# Designing a minibinder for a DUF5103 domain-containing protein

The target is a DUF5103 domain-containing protein from the FCB group.

Target sequence: MIIGIINVSSSHPFKGLIIKRFLLLYGLLLCSSISSQQIDTLDFKLPAFSFTPKVFHHPSRVLLNSKIFELEVFTDFPKEDIRQVSLFYRTDAAPRYIEHLFEQNEKRYVFRFNPKKTPAVYITYFFTVSLNNGSMYATPVDSSGTLVPITKYLLDPAEYYKKRSEIKN

Starting binder: GEDREAAESALRLLRQLFEVMYDSLNPEEREAIRRILRGLENVSPSERRIYLRRAYELMRRMFREQ

Structure prediction before any mutation:
């Protein structure tokens, strides 16, 4: 079991008891209809493994508000073990988290954000990966394994290059 | 065993996701998620993994893009 200490969320502007009642009913029905399942036996026929499977993201140092940028997550889990990979993100203009679900057959789990279509001062985000065996992972996490979403400010290119010139002076 | 460890890891993640997103949820959504999490605590450890997957899927439906 690896580094992905894991957390969950959603964002709908729904109101009222109707959603709460449906979630409770579906939760109860799912719980009552789920029977105990025989557990997978871990198969250790694998050869020496050079590193432990994990979920990780390398944040960009700078994001600009003038062009499309990419947010990417990597995992060492075999694709056949993965149930889903998602990005959860929000901005200052739309502070409710939105899920972007990556497709199962993706070679790369890359999300493209267009700040011209969706203006933002900052974006806050994290990734989740769930496996078919029920394990869940998230990134980034701190040294205690607690999920800590990344916030990146989208910089104006003119201001960004101006600051770099002032630092050199 | 490993199933219990996986289930405990998943439950911890579900709670952390709730904490991370708490401010973006309305009060009804917060209560709905609390009830899901409390219900999961009452499921036997051996069955908890399957229920956690279902609970996560139910919670994700709240965050689908409209």
């Amino acid at each position: 079991m690896i580094i992905g200490i894991i957390n969950v969320s959603s964002s709908h502007p729904f109101k009222g008891l109707i959603i709460k009642r449906f979630l409770l009913l579906y939760g109860l029905l799912l719980c009552s209809s789920i029977s105990s399942q025989q557990i997978d036996t871990l198969d250790f026929k694998l050869p020496a493994f050079s590193f432990t499977p994990k979920v990780f993201h390398h944040p960009s140092r700078v994001l600009l508000n003038s062009k499309i940028f990419e947010l990417e997550v990597f995992t060492d889990f075999p694709k056949e073990d993965i149930r889903q990979v998602s990005l959860f993100y929000r901005t200052d203009a739309a502070p409710r988290y939105i899920e972007h679900l990556f497709e199962q057959n993706e070679k790369r789990y890359v999300f493209r954000f267009n700040p011209k279509k969706t203006p933002a001062v900052y974006i806050t985000y994290f990734f989740t990966v769930s496996l078919n065996n029920g394990s869940m992972y998230a990134t980034p996490v701190d040294s205690s394994g607690t999920l800590v979403p990344i916030t990146k400010y989208l910089l104006d290119p003119a201001e960004y290059y101006k600051k770099r010139s002032e630092i050199k002076n | 065993g490993e199933d219990r460890e996986a289930a405990e890891s998943a439950l911890r993640l579900l709670r952390q996701l709730f904490e991370v997103m708490y401010d973006s949820l309305n009060p009804e959504e917060r209560e709905a998620i609390r009830r899901i999490l409390r219900g999961l605590e009452n499921v036997s450890p051996s069955e908890r993994r399957i229920y956690l997957r279902r609970a996560y899927e139910l919670m994700r439906r709240m965050f689908r893009e409209q």

Every structure and binding outcome described here is a computational prediction, and none has been measured.

## Helix 1 and the binder's tail

Will Phe63 to His with Arg64 to Trp let the binder engage the target more strongly? No, far less strongly than the starting design, the prediction says. At the end of helix 3, Phe63 makes a backbone hydrogen bond with target Glu99. His63 bonds to target Arg96 and the Tyr97 backbone instead, while Trp64 only grazes Glu99. The lost backbone pairing may matter. The starting design remains the current lead.

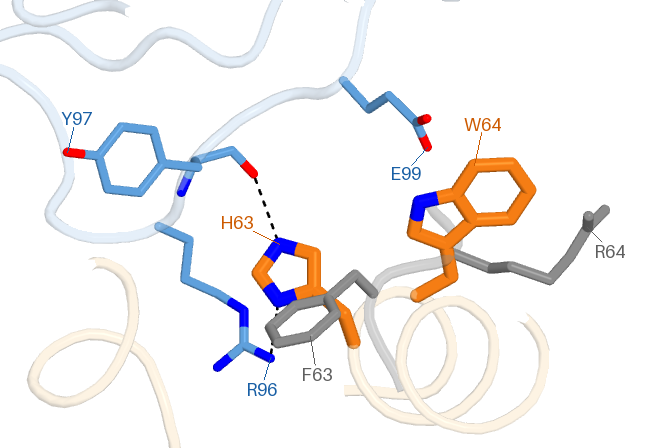
Phe63 to His and Arg64 to Trp near target Arg96, Tyr97 and Glu99, with old side chains gray, new ones orange and target residues blue. Dashes in these pictures mark polar contacts in a single prediction; the text follows the consensus of the predictions, so the two can differ.

Would Ala6 to Gly with Leu17 to Phe compromise the binder's hold? Unlikely; the predicted hold stays about the same. In helix 1, Leu17 rests against target Phe126, and the larger Phe17 also reaches Phe88. Gly6 loses a faint contact with target Ser135. An aromatic ring seems tolerated at 17, but neither replacement is kept.

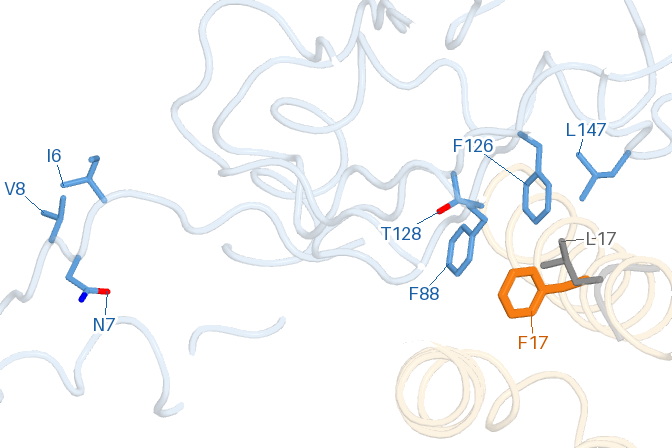
Leu17 to Phe beside target Phe88, Phe126 and Thr128.

Does a candidate with Ala6 to Gly and Glu65 to Asp gain or lose affinity? Neither; computed affinity is roughly unchanged. Both Ala6 and Gly6 just brush target Ser135, and neither acid at tail position 65 makes a steady contact. The current lead stays.

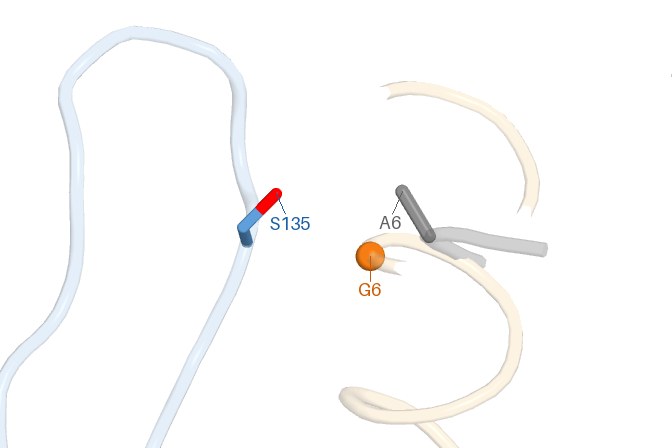
Ala6 to Gly near target Ser135.

Would Glu28 to His with Arg64 to His bind more weakly than the current lead, or more strongly? More weakly, according to the prediction. Helix 2 loses a marginal contact between Glu28 and target Lys20, while His64 gains a hydrogen bond to target Glu99. The pose shifts, and these contacts do not explain the decline.

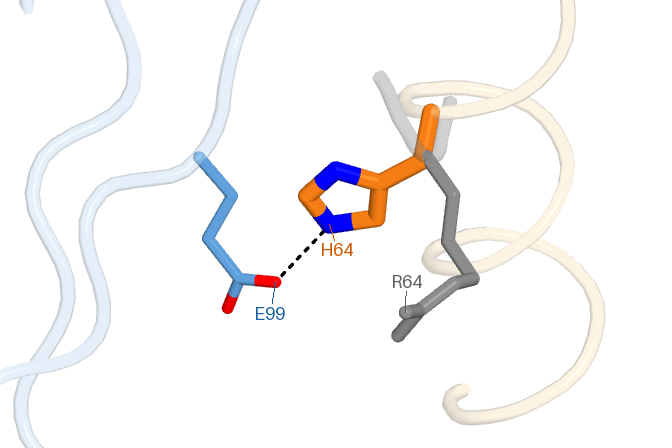
Arg64 to His beside target Glu99.

## Helix 1 beside target Met136

Consider Asp3 to Ala with Leu13 to Glu. Does the pair raise, lower or preserve binding? It lowers predicted binding sharply, and the binder can no longer be placed reliably. Asp3 has no steady partner, but Leu13 lies against target Met136. A charge on that hydrophobic surface is the likelier cause.

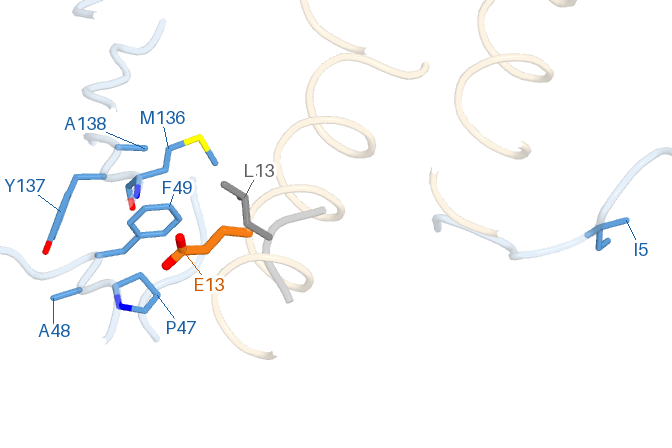
Leu13 to Glu near target Met136, Tyr137 and Ala138.

Does Leu13 to Glu with Gln16 to Arg reduce affinity? Yes, predicted affinity falls greatly, again without a trustworthy pose. In the current lead, Gln16 touches target Thr146 and hydrogen-bonds to the Leu147 backbone. Both Glu13 candidates fare badly, which points to position 13 and leaves the effect of Arg16 unknown.

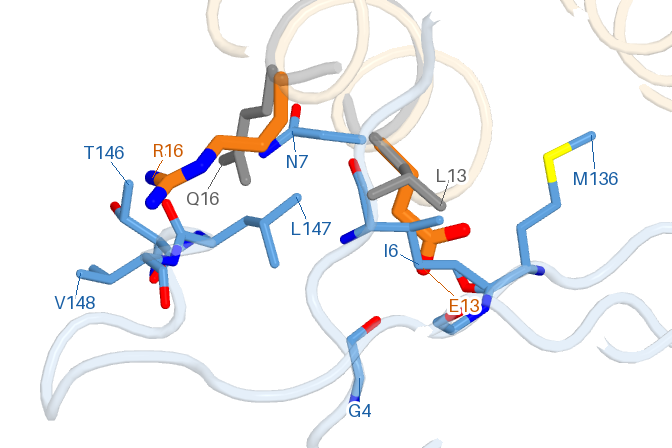
Leu13 to Glu and Gln16 to Arg, overlaid on the earlier pose near target Met136, Thr146 and Leu147.

## Helix 3 and the target's strands

Will Leu14 to Tyr with Phe63 to Asn strengthen engagement? No, the modelled binding is much weaker. Neither residue at 14 touches the target steadily. Asn63 only skims target Arg96 and Tyr97, and the backbone bond to Glu99 disappears, as does the bond from binder Tyr56 to target Thr128. Since any of these residues could offer the same backbone bond, the phenylalanine ring may be what holds the helix end in position.

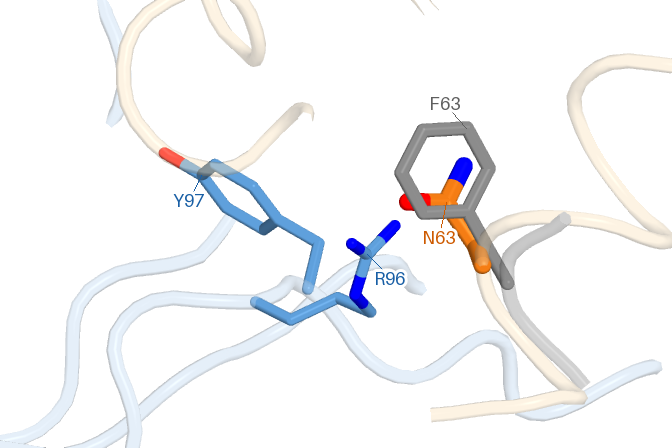
Phe63 to Asn near target Arg96 and Tyr97.

Would Arg60 to Trp with Gln66 to Glu loosen the binder's hold? Yes, the prediction suggests so. Arg60 forms a salt bridge with target Glu99. Trp60 lies against Glu99 and Phe88 but cannot pair with the charge, and position 66 stays free of contacts. New hydrogen bonds from binder Glu65 to target Glu99 and His100 apparently do not compensate.

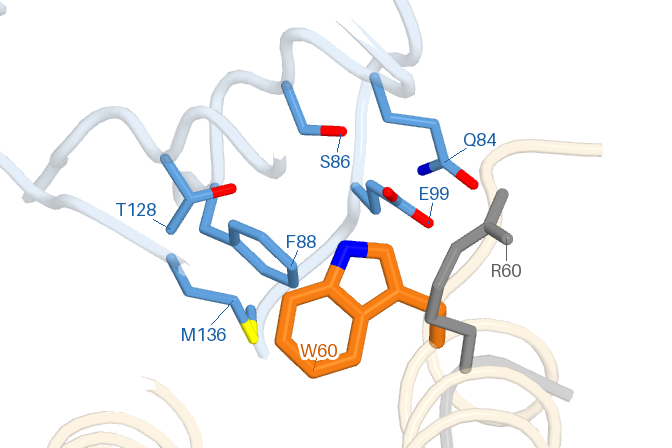
Arg60 to Trp among target Gln84, Phe88 and Glu99.

Does Met21 to Tyr with Arg60 to His gain or lose affinity? It is predicted to lose a great deal, and its placement is uncertain. Met21 normally nestles among target Phe88, Tyr97 and Phe126, where a rigid tyrosine may not fit. Histidine is shorter than arginine and mostly uncharged, so it is a poor salt-bridge partner for target Glu99. Either replacement could be responsible.

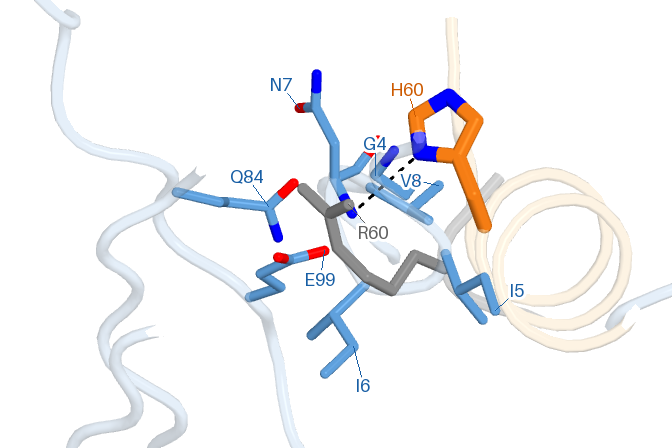
Arg60 to His near target Gln84 and Glu99.

Would Arg53 to His with Glu57 to Asp bind more weakly or more strongly? More strongly, the prediction indicates. Binder Arg53 sits close to target Arg83, putting two positive charges together. His53 hydrogen-bonds to Arg83 and the target's Leu131 backbone, while Asp57 preserves the salt bridge that Glu57 made with Arg83. Relief of repulsion is a plausible reason, though the replacements are not tested separately. Both are carried into the new current lead.

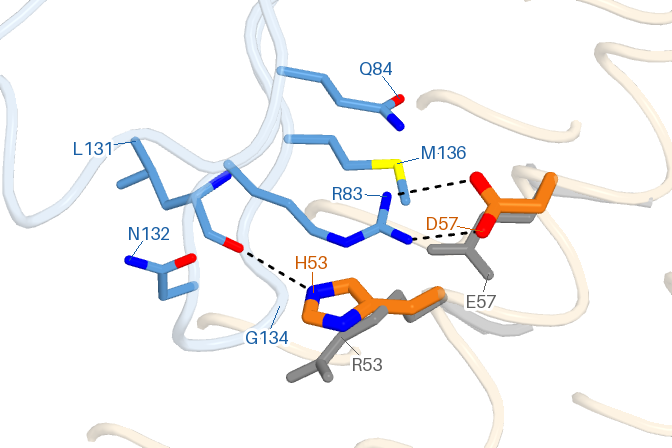
Arg53 to His and Glu57 to Asp around target Arg83, Leu131 and Asn132.

## The surface around target Phe126

Consider Leu17 to Met with Glu65 to Pro. Is binding raised, lowered or preserved? Predicted binding rises. Where Leu17 touches only target Phe126, flexible Met17 also reaches Phe88 and Thr128. In the current lead, Glu65 bonds to target Tyr89 and touches Ile98; Pro65 keeps only the Ile98 contact and may stiffen the tail. Phe17 also reached Phe88 without a gain, so that contact alone seems insufficient. This candidate becomes the current lead.

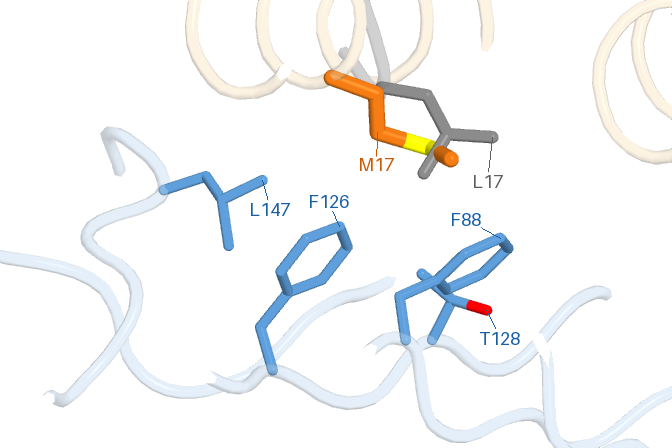
Leu17 to Met beside target Phe88, Phe126 and Thr128.

Does Glu5 to Gln with Met17 to Tyr reduce affinity? Yes, by a wide computed margin. Position 5 has no steady contact either way. Tyr17 keeps target Phe126 and Thr128 but trades Phe88 for Met136 and Leu147, and the pose shifts. Phenylalanine was tolerated in an earlier design, so burying the hydroxyl may be the problem more than the ring.

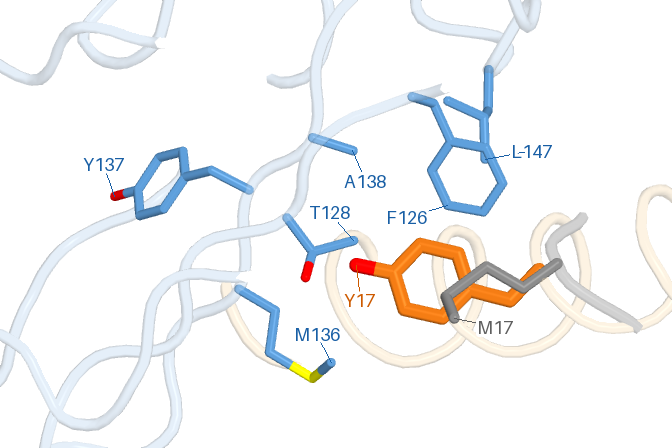
Met17 to Tyr among target Phe126, Thr128, Met136 and Leu147.

## Helix 3 along target Arg83 and Glu99

Will Glu5 to Leu with Arg60 to Asn let the binder engage more strongly? No, less strongly in the prediction. Leu5 finds no partner. In the current lead, Arg60 both pairs with target Glu99 and hydrogen-bonds to Gln84. Asn60 touches target Phe88 and bonds to Glu99, but a neutral hydrogen bond seems a poor substitute for those two links.

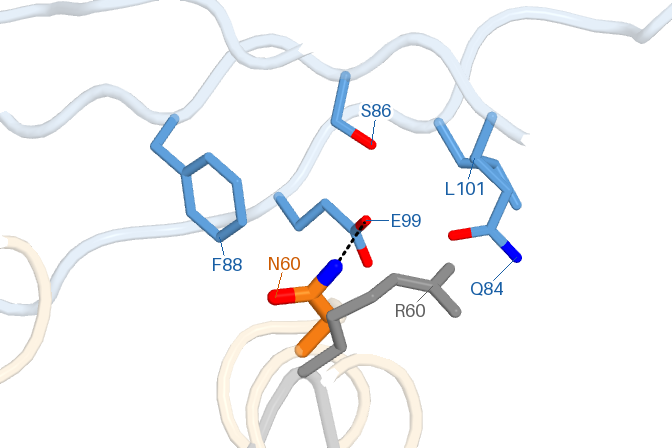
Arg60 to Asn near target Gln84, Phe88 and Glu99.

Would Glu5 to His with Asp57 to Val compromise the hold? Yes, the predicted hold is far weaker. His5 makes no steady contact, and Val57 gives up the salt bridge with target Arg83. The pose shifts, and binder Phe63 leaves target Tyr97 and Ile98. The acid probably helps anchor helix 3, and valine also suits helices poorly.

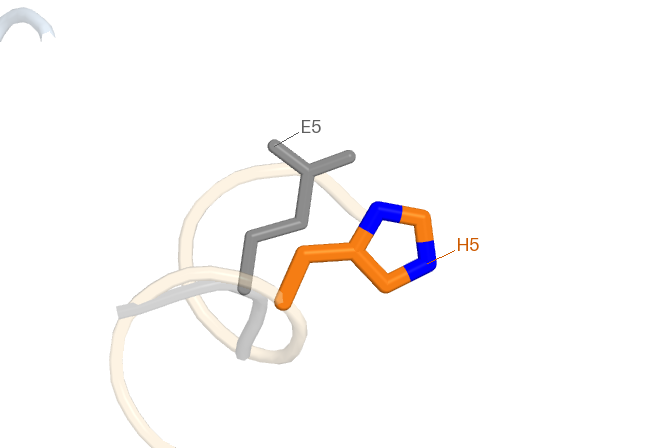
Glu5 to His, with no target residue close enough to be drawn.

Does Arg60 to Leu with Phe63 to Ala gain or lose affinity? It loses heavily in the prediction. Leu60 touches target Phe88 and Glu99 but offers neither the salt bridge nor the Gln84 bond. Phe63 in the current lead covers target Phe88, Tyr97 and Ile98; Ala63 retains only Phe88 and drops the backbone bond to Glu99. Both losses probably contribute.

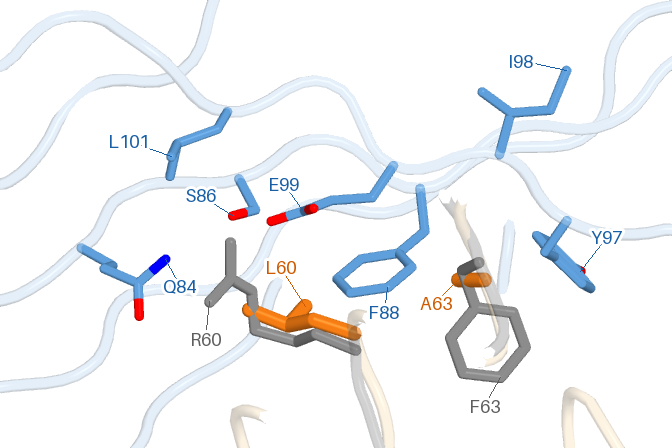
Arg60 to Leu and Phe63 to Ala near target Phe88, Tyr97, Ile98 and Glu99.

Would Leu52 to Ile with His53 to Thr bind more weakly or more strongly? More strongly, as modelled. Leu52 merely brushes target Gly134, whereas Ile52 settles against Met136. The smaller Thr53 stays against target Arg83, still without a positive charge, and lets go of Asn132. Binder Met21 also regains a contact with target Phe88. Closer hydrophobic packing may explain the gain, and both replacements are kept.

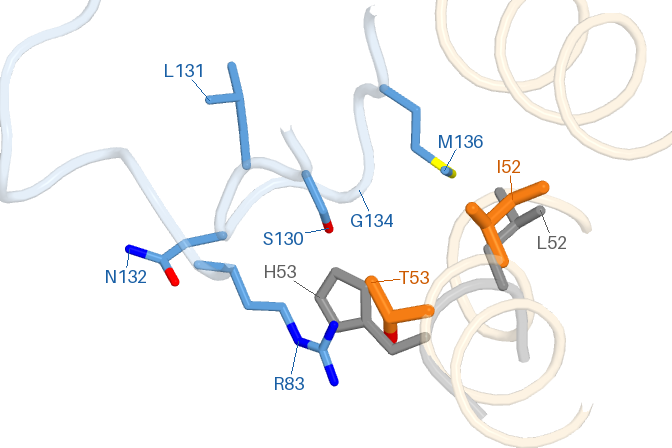
Leu52 to Ile and His53 to Thr near target Arg83, Gly134 and Met136.

## The complete interface

That candidate is the best overall, with a confidently modelled interface and far better predicted binding than the start. It carries Leu17 to Met, Leu52 to Ile, Arg53 to Thr, Glu57 to Asp and Glu65 to Pro.

Final binder: GEDREAAESALRLLRQMFEVMYDSLNPEEREAIRRILRGLENVSPSERRIYITRAYDLMRRMFRPQ

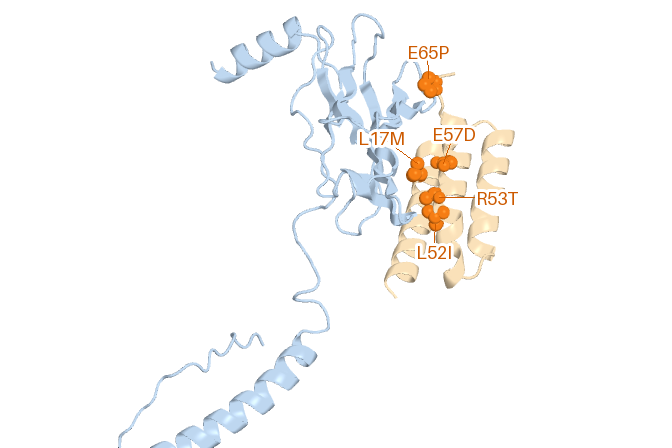
The final complex, with the target pale blue, the binder pale orange and side chains that differ from the start as orange spheres.

Because replacements come in pairs, preferences at single positions are inferences. The predictions favor hydrophobic cover for two target patches. Binder Ala10, Leu13, Leu14 and Ile52 surround target Met136, while binder Met17, Val20, Met21 and Phe63 cover the surface formed by target Phe88, Tyr97 and Phe126. Binder Tyr56 spans both and bonds to target Thr128.

Around these patches, they favor complementary charges: arginine at binder position 60 for target Glu99 and Gln84, and an acid at 57 with a neutral residue at 53 for target Arg83. Binder Gln16, Glu29 and Arg49 supply further polar links, to target Leu147, Arg96 and Asn133 respectively, though their individual worth is untested.

The predictions argue against a negative charge at 13, tyrosine at 17 and possibly 21, a positive charge at 53, removing the charge at 57 or 60, and smaller or polar substitutes for Phe63.